The target was HKN36_05090, a small UPF0434 protein from Pseudomonadota (the sequence used may be one domain of it). Its binding site was a largely hydrophobic surface formed by a short helix and neighboring loops, with a few charged residues and some backbone available for hydrogen bonding.

Target sequence: MADAAQKTGDEKKPKQDIDPMMLSALVCPKTRGPLIHDTDTQELISKKAKLAYPIREGVPIMLIEEAREI

The starting design, a 91-residue minibinder: GRLLLALTDPQGNEPPGFPPDKIYENEFKSNEEFLNFARKRLGGKRSLEIVKKVVELLEKLGWVIEKAVVEPDKEGPPDYYTVTILARRIQ

Modelled complex:
Amino acid sequence: MADAAQKTGDEKKPKQDIDPMMLSALVCPKTRGPLIHDTDTQELISKKAKLAYPIREGVPIMLIEEAREI
Amino acid sequence: GRLLLALTDPQGNEPPGFPPDKIYENEFKSNEEFLNFARKRLGGKRSLEIVKKVVELLEKLGWVIEKAVVEPDKEGPPDYYTVTILARRIQ
Repeated sequence: MADAAQKTGDEKKPKQDIDPMMLSALVCPKTRGPLIHDTDTQELISKKAKLAYPIREGVPIMLIEEAREI
Repeated sequence: GRLLLALTDPQGNEPPGFPPDKIYENEFKSNEEFLNFARKRLGGKRSLEIVKKVVELLEKLGWVIEKAVVEPDKEGPPDYYTVTILARRIQ
């Protein structure tokens, strides 16, 4: 039996993930440094600032009072 | 609620056509006013495309950009700048 399956790129669409083009341009507003996208927690992590900014409905909320301290 | 976003072109192959020589800030009553401001102050086509996508997302979700600041990155290469956006969700 042929074990080759048709290549599938139609995985279940994740919910409202952040747009990759927007993600590529985001920087930490406190340090201007890079951000790491944590898809499990839906956060943008600034290692330099030791903050994790929440992403809500695909929109990053980069207010320090909304950020989780690492 | 409110939100803040900071955007840059961290690895542009094309420098902005005219990086800002000073800090530009403005307040807006609509997202279209912000786009007009950005078109005048951001030189790169990629930066403008990214800003357009940000505005489309924010408008779809009921956010209005009320203030933006475009400033040079004094510690980075001379062609770098940061756009900081403050938005408020309407209703």

The binder's first strand, from L3 to T8, lay across the site and made backbone hydrogen bonds with target A25, V27 and M62. Its second helix covered target M21, M22 and V59, while binder E71 and R89 formed salt bridges with target R32 and E57, respectively.

All structures and binding outcomes here were computed, and none was tested by experiment. Each variant was built from and compared with the working design, meaning the best one up to that point.

The first variant combined L3F and L7E and was predicted to bind more weakly. On the binder's first strand, L7 had rested against target A25 and L26, whereas the glutamate only grazed A25. Position 3 traded target I61 for P60, and the neighboring binder L4 lost its backbone hydrogen bond to target M62. A charge beside hydrophobic residues and a bulky ring disturbing the strand were both plausible causes.

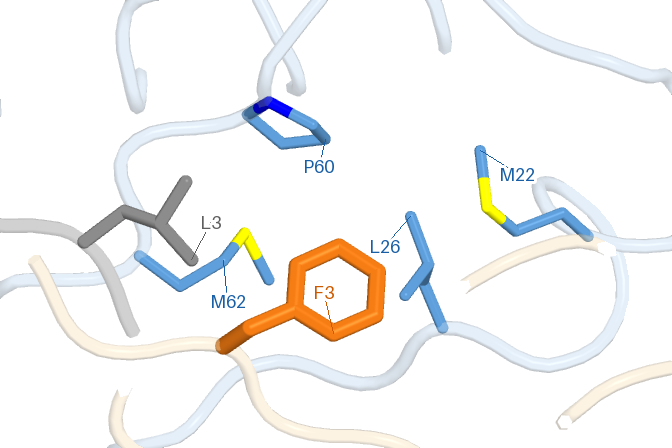
L3F near target M22, L26, P60 and M62, with the old binder laid onto the new pose, the old side chain gray, the new one orange and target residues blue. Dashes in these pictures mark polar contacts in a single prediction; the discussion ignores those that don't recur across predictions.

A6W, in the middle of the same strand, had a strongly negative predicted effect. The alanine had fitted against target V27 and P29, with its backbone hydrogen-bonded to V27. Tryptophan reached target P29 and M62 but gave up that bond, and binder L4 and L7 lost contacts too. The large indole probably kept the strand from settling close to the target.

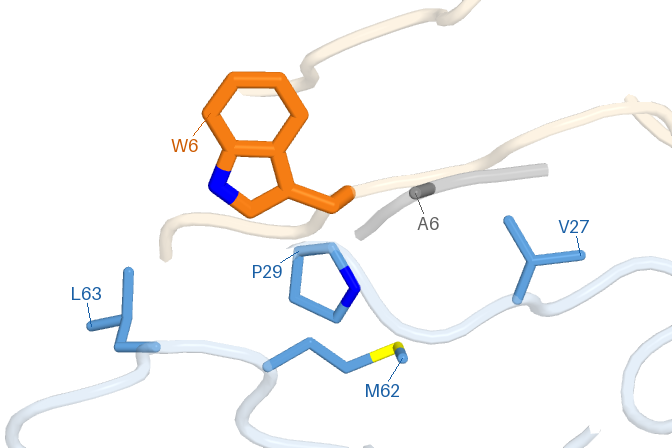
A6W with target V27, P29, M62 and L63.

Pairing L5A with R89K was predicted to diminish binding. Binder L5 had pressed against target P60 and M62, but the short alanine only brushed target L26 and M62. On the fourth strand, lysine preserved the salt bridge to target E57. That made the lost hydrophobic bulk at position 5 the likelier cause, though neither mutation was tried alone.

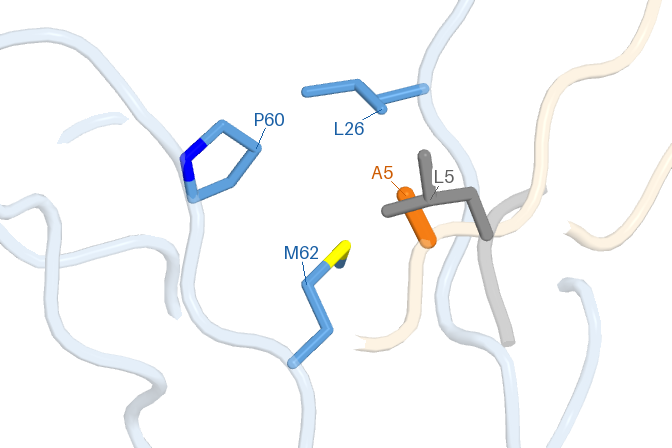
L5A beside target L26, P60 and M62.

T82I left predicted binding essentially unchanged. On the binder's fourth strand, threonine and isoleucine both lay against target R32. The two side chains branch in the same way, and either could plausibly rest on the arginine's hydrocarbon stem. The working design stayed as it was.

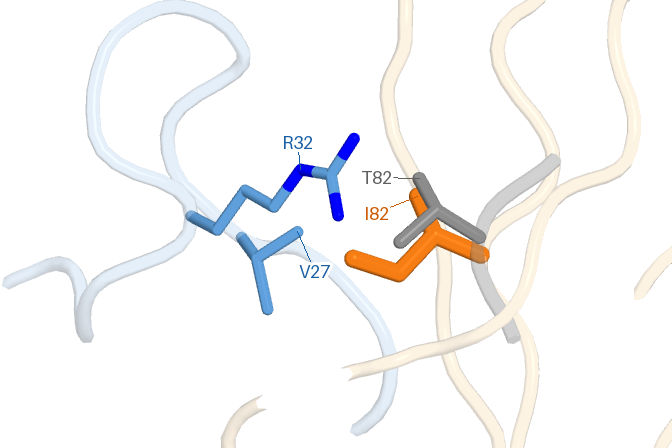
T82I with target V27 and R32.

The variant carrying L7G and R89E was predicted to bind far worse. It could not be placed reliably on the target, so its new contacts were unknown. Glycine removed the side chain that had met target A25 and L26, and it also tends to destabilize strands. Glutamate put a negative charge where arginine had paired with target E57. Either change could have been costly.

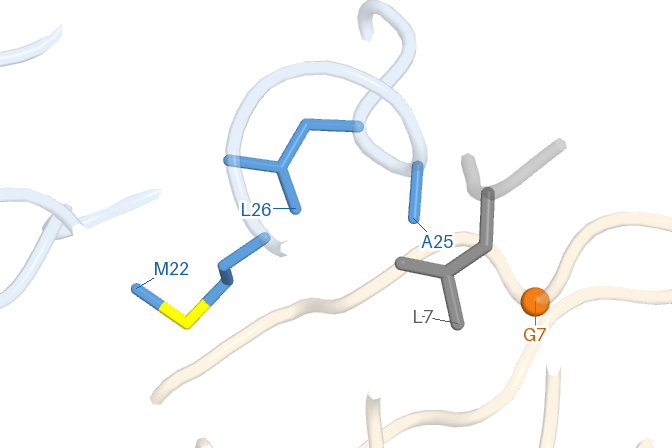
L7G with target M22, A25 and L26.

Together, R2L and R46H were computed to be about neutral. Binder R2, early in the first strand, had only skimmed target I61, L63 and E65, and leucine remained similarly loose against the first two. On the second helix, histidine lost the arginine's faint contact with target S24, which binder P10 now touched. Both positions seemed peripheral, and neither mutation was kept.

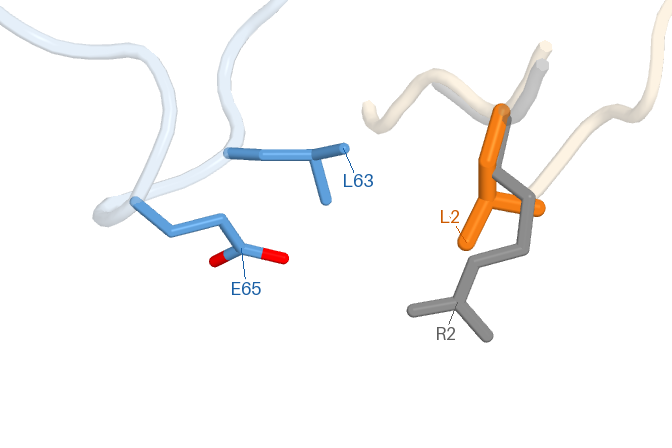
R2L near target L63 and E65.

With T8R, the design was predicted to bind about as well as before. Arginine retained the threonine's backbone hydrogen bond to target A25 and its contact with V27, and added a hydrogen bond to the backbone of target R32. Elsewhere, binder L57 slipped off target M22. The extra bond brought no clear net gain, so the working design kept its threonine.

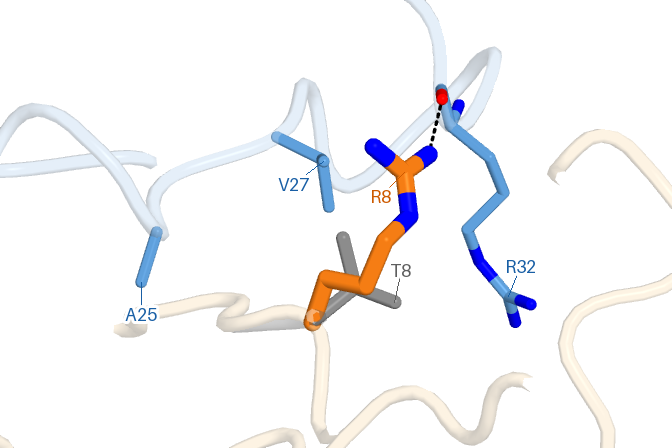
T8R alongside target A25, V27 and R32.

E49A and K53Q, both on the second helix, made little predicted difference. The original side chains had each leaned on target M21. Alanine made no lasting contact, glutamine only brushed target D19 and M21, and binder L57 again lost target M22. These charged residues apparently contributed little by touching the methionine. The pair was not carried forward.

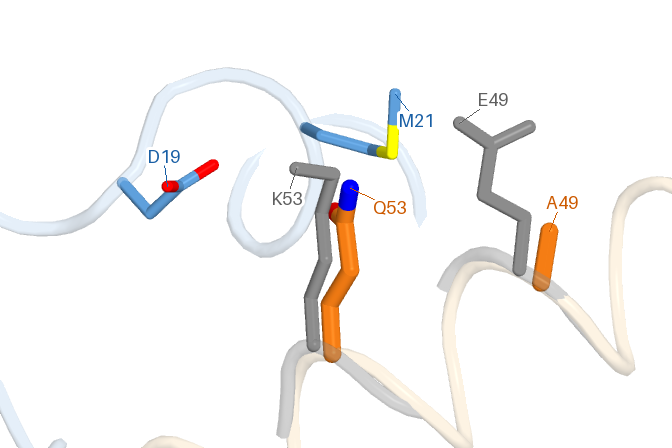
K53Q and E49A near target D19 and M21.

The predicted effect of R46L was negligible. A glancing contact with target S24 gave way to an equally slight one with A25, and binder L4 lost touch with target L63. As with histidine earlier, the result suggested that little depended on this helix position, and the arginine stayed.

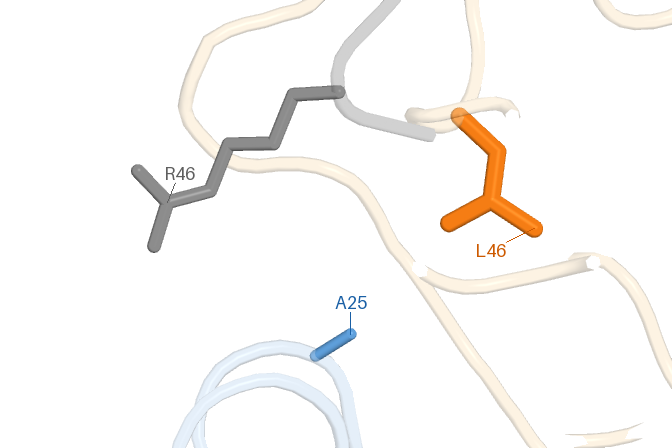
R46L near target A25, with the old binder laid onto the new pose.

L57N was computed to be neither favorable nor unfavorable. This helix leucine had covered target M22 and V59, while asparagine only grazed target D19 and M22. Binder K53 picked up target D19, and binder L61 lost target E57. The contacts did not explain why giving up hydrophobic packing cost so little. The mutation was not adopted.

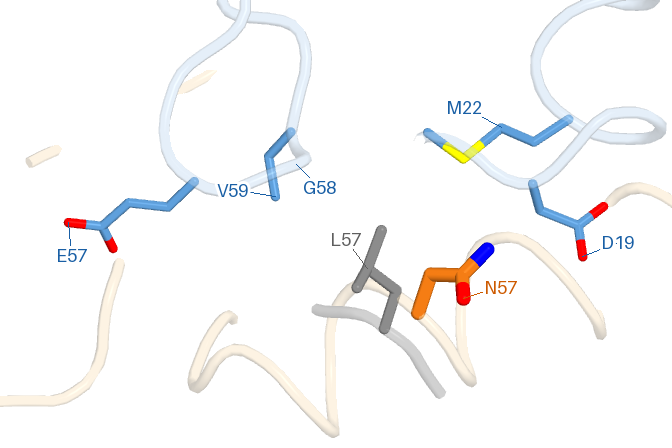
L57N among target D19, M22, E57, G58 and V59.

L61K, near the end of the second helix, was predicted to boost binding. The leucine had lain against target E57, whereas lysine settled on target V59. Binder L58 lost its own contact with that valine, and binder K53 gained one with target D19. Lysine may have suited this spot because its hydrocarbon stem can cover a valine while its positive tip complements a nearby glutamate, although no salt bridge appeared for it. L61K entered the working design.

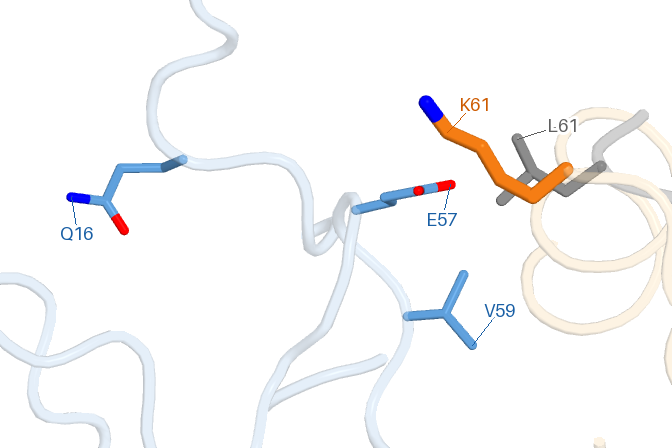
L61K with target Q16, E57 and V59.

Combining L5H with V54L was predicted to make binding much weaker. Histidine stayed on target P60 and hydrogen-bonded to its backbone, but lost the leucine's contact with target M62. Binder L4 also came away from target P29 and M62. On the helix, position 54 touched target M22 with either side chain. Taken with the L5A variant, this suggested that position 5 needed a sizable nonpolar residue, though crowding from V54L could not be excluded.

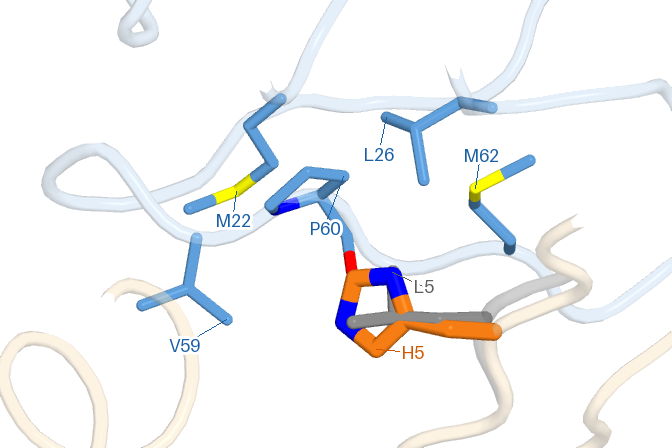
L5H among target M22, L26, V59, P60 and M62.

A variant with D9L and E14P was predicted to bind more tightly. Neither original residue had made a consistent contact with the target. Leucine, at the end of the first strand, now brushed target A25, while the proline sat in a loop without engaging the target. Binder R46 lost a hydrogen bond to target S24, so the contacts offered little explanation. Removing two negative charges or stiffening the loop might have helped. Both mutations joined L61K in the working design.

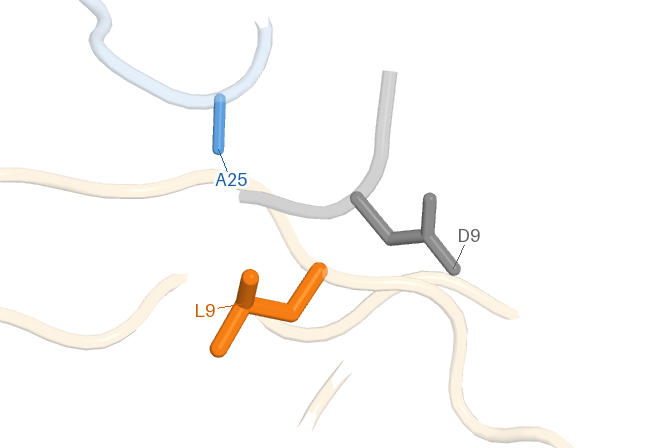
D9L beside target A25.

L4Y with I50M was computed to be highly unfavorable. Binder L4 had nestled among target P29, M62 and L63. Tyrosine kept the backbone hydrogen bond to M62, but its side chain rested only on L63. On the helix, methionine added target M22 to the isoleucine's contacts with M21 and A25, while binder E49 and K53 lost target M21 and D19, respectively. The ring may have fitted poorly, or the methionine may have shifted the helix.

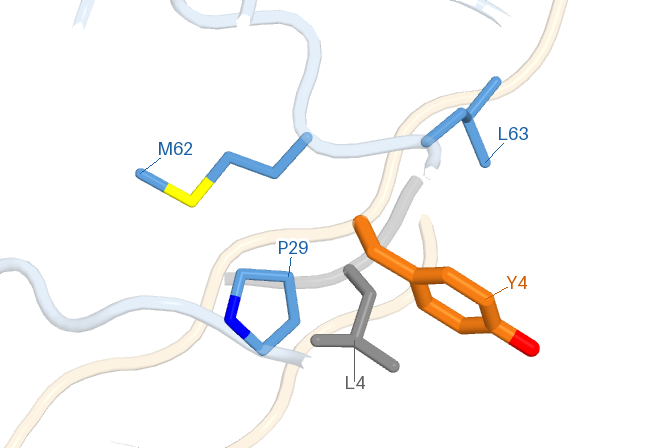
L4Y with target P29, M62 and L63.

L4H, again alongside I50M, was predicted to diminish binding sharply. Histidine also preserved the backbone bond to target M62, but of the leucine's packing partners it retained only P29. Methionine now met target M21 and M22 and lost A25. Neither ring at position 4 reproduced the leucine's fit, yet both variants contained I50M, so the losses could not be assigned to position 4 alone.

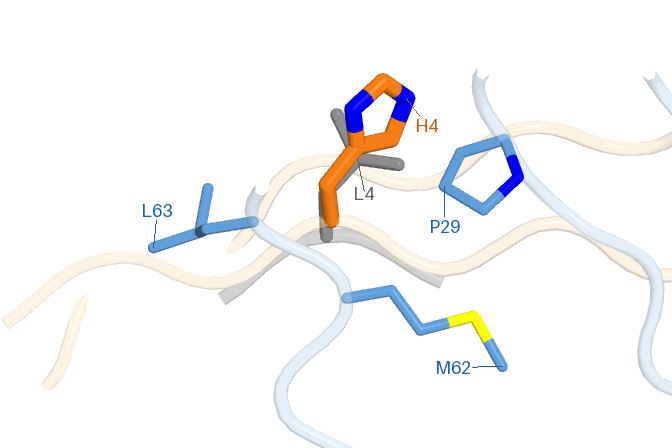
L4H with target P29, M62 and L63.

When T8R and T82I were introduced together, the predicted effect was positive. Binder R8 again maintained the contacts with target A25 and V27 and added a hydrogen bond to the backbone of target R32. Binder I82 lay against that same arginine, as threonine had. Each mutation had been neutral alone, so they may have reinforced each other around R32. However, the working design had since acquired other mutations, which could also have mattered. Both were carried forward.

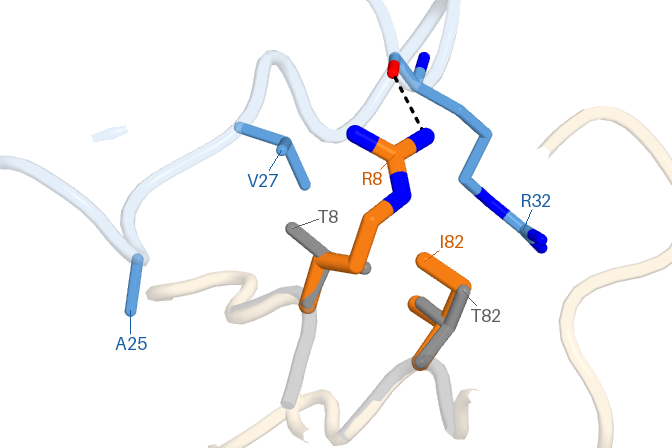
T8R and T82I with target A25, V27 and R32.

The combination of I50L and W63L was predicted to bind worse. At position 50, leucine kept target M21 but exchanged A25 for M22. On the third strand, tryptophan had covered target I61, and the smaller leucine made no lasting contact. Binder R46 and E49 lost target M21, and binder K53 lost target D19. New contacts from binder L3, L4 and K61 apparently did not compensate. Either the missing aromatic surface or an altered helix fit could have been responsible.

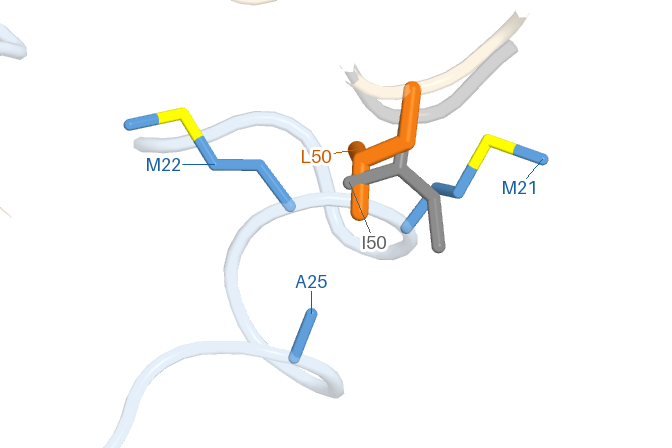
I50L near target M21, M22 and A25.

The best design overall therefore carried T8R, D9L, E14P, L61K and T82I. It was predicted to bind far better than the start, with a confidently modelled interface.

Its sequence: GRLLLALRLPQGNPPPGFPPDKIYENEFKSNEEFLNFARKRLGGKRSLEIVKKVVELLEKKGWVIEKAVVEPDKEGPPDYYIVTILARRIQ

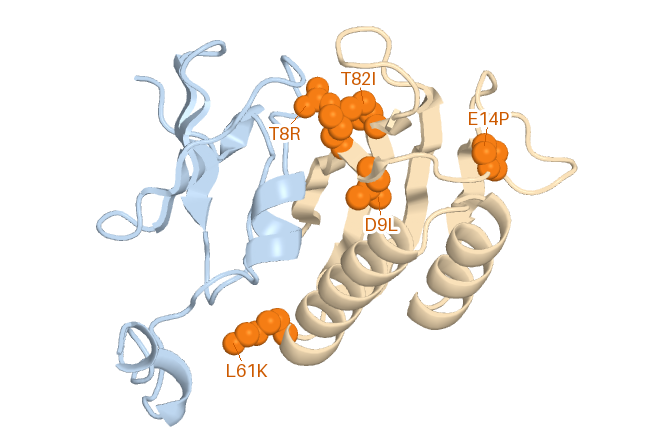
The whole final complex, with the target pale blue, the binder pale orange and the side chains that differ from the start as orange spheres.

Against this target, the predictions favored a closely seated first strand, with backbone hydrogen bonds from binder positions 4, 6 and 8 to target M62, V27 and A25. Small alanine suited position 6, and leucines suited positions 3, 4, 5 and 7, where they covered target A25, L26, P29 and P60 to M62. The best design also kept binder I50 against target M21 and A25, and binder W63 against target I61, although the evidence for these and for the leucines came from paired mutations.

Around that hydrophobic center, the predictions favored lysine at binder position 61, R8 with I82 beside target R32, and L9 with P14. Complementary charges completed the interface, with binder K53, E71 and R89 pairing with target D19, R32 and E57. Binder positions 2, 46, 49, 53 and 57 tolerated the substitutions tried. The clearest thing to avoid was bulk at position 6. The predictions also went against variants that reversed the charge at 89, replaced the isoleucine at 50, or exchanged the strand's leucines for rings, charges or very small side chains.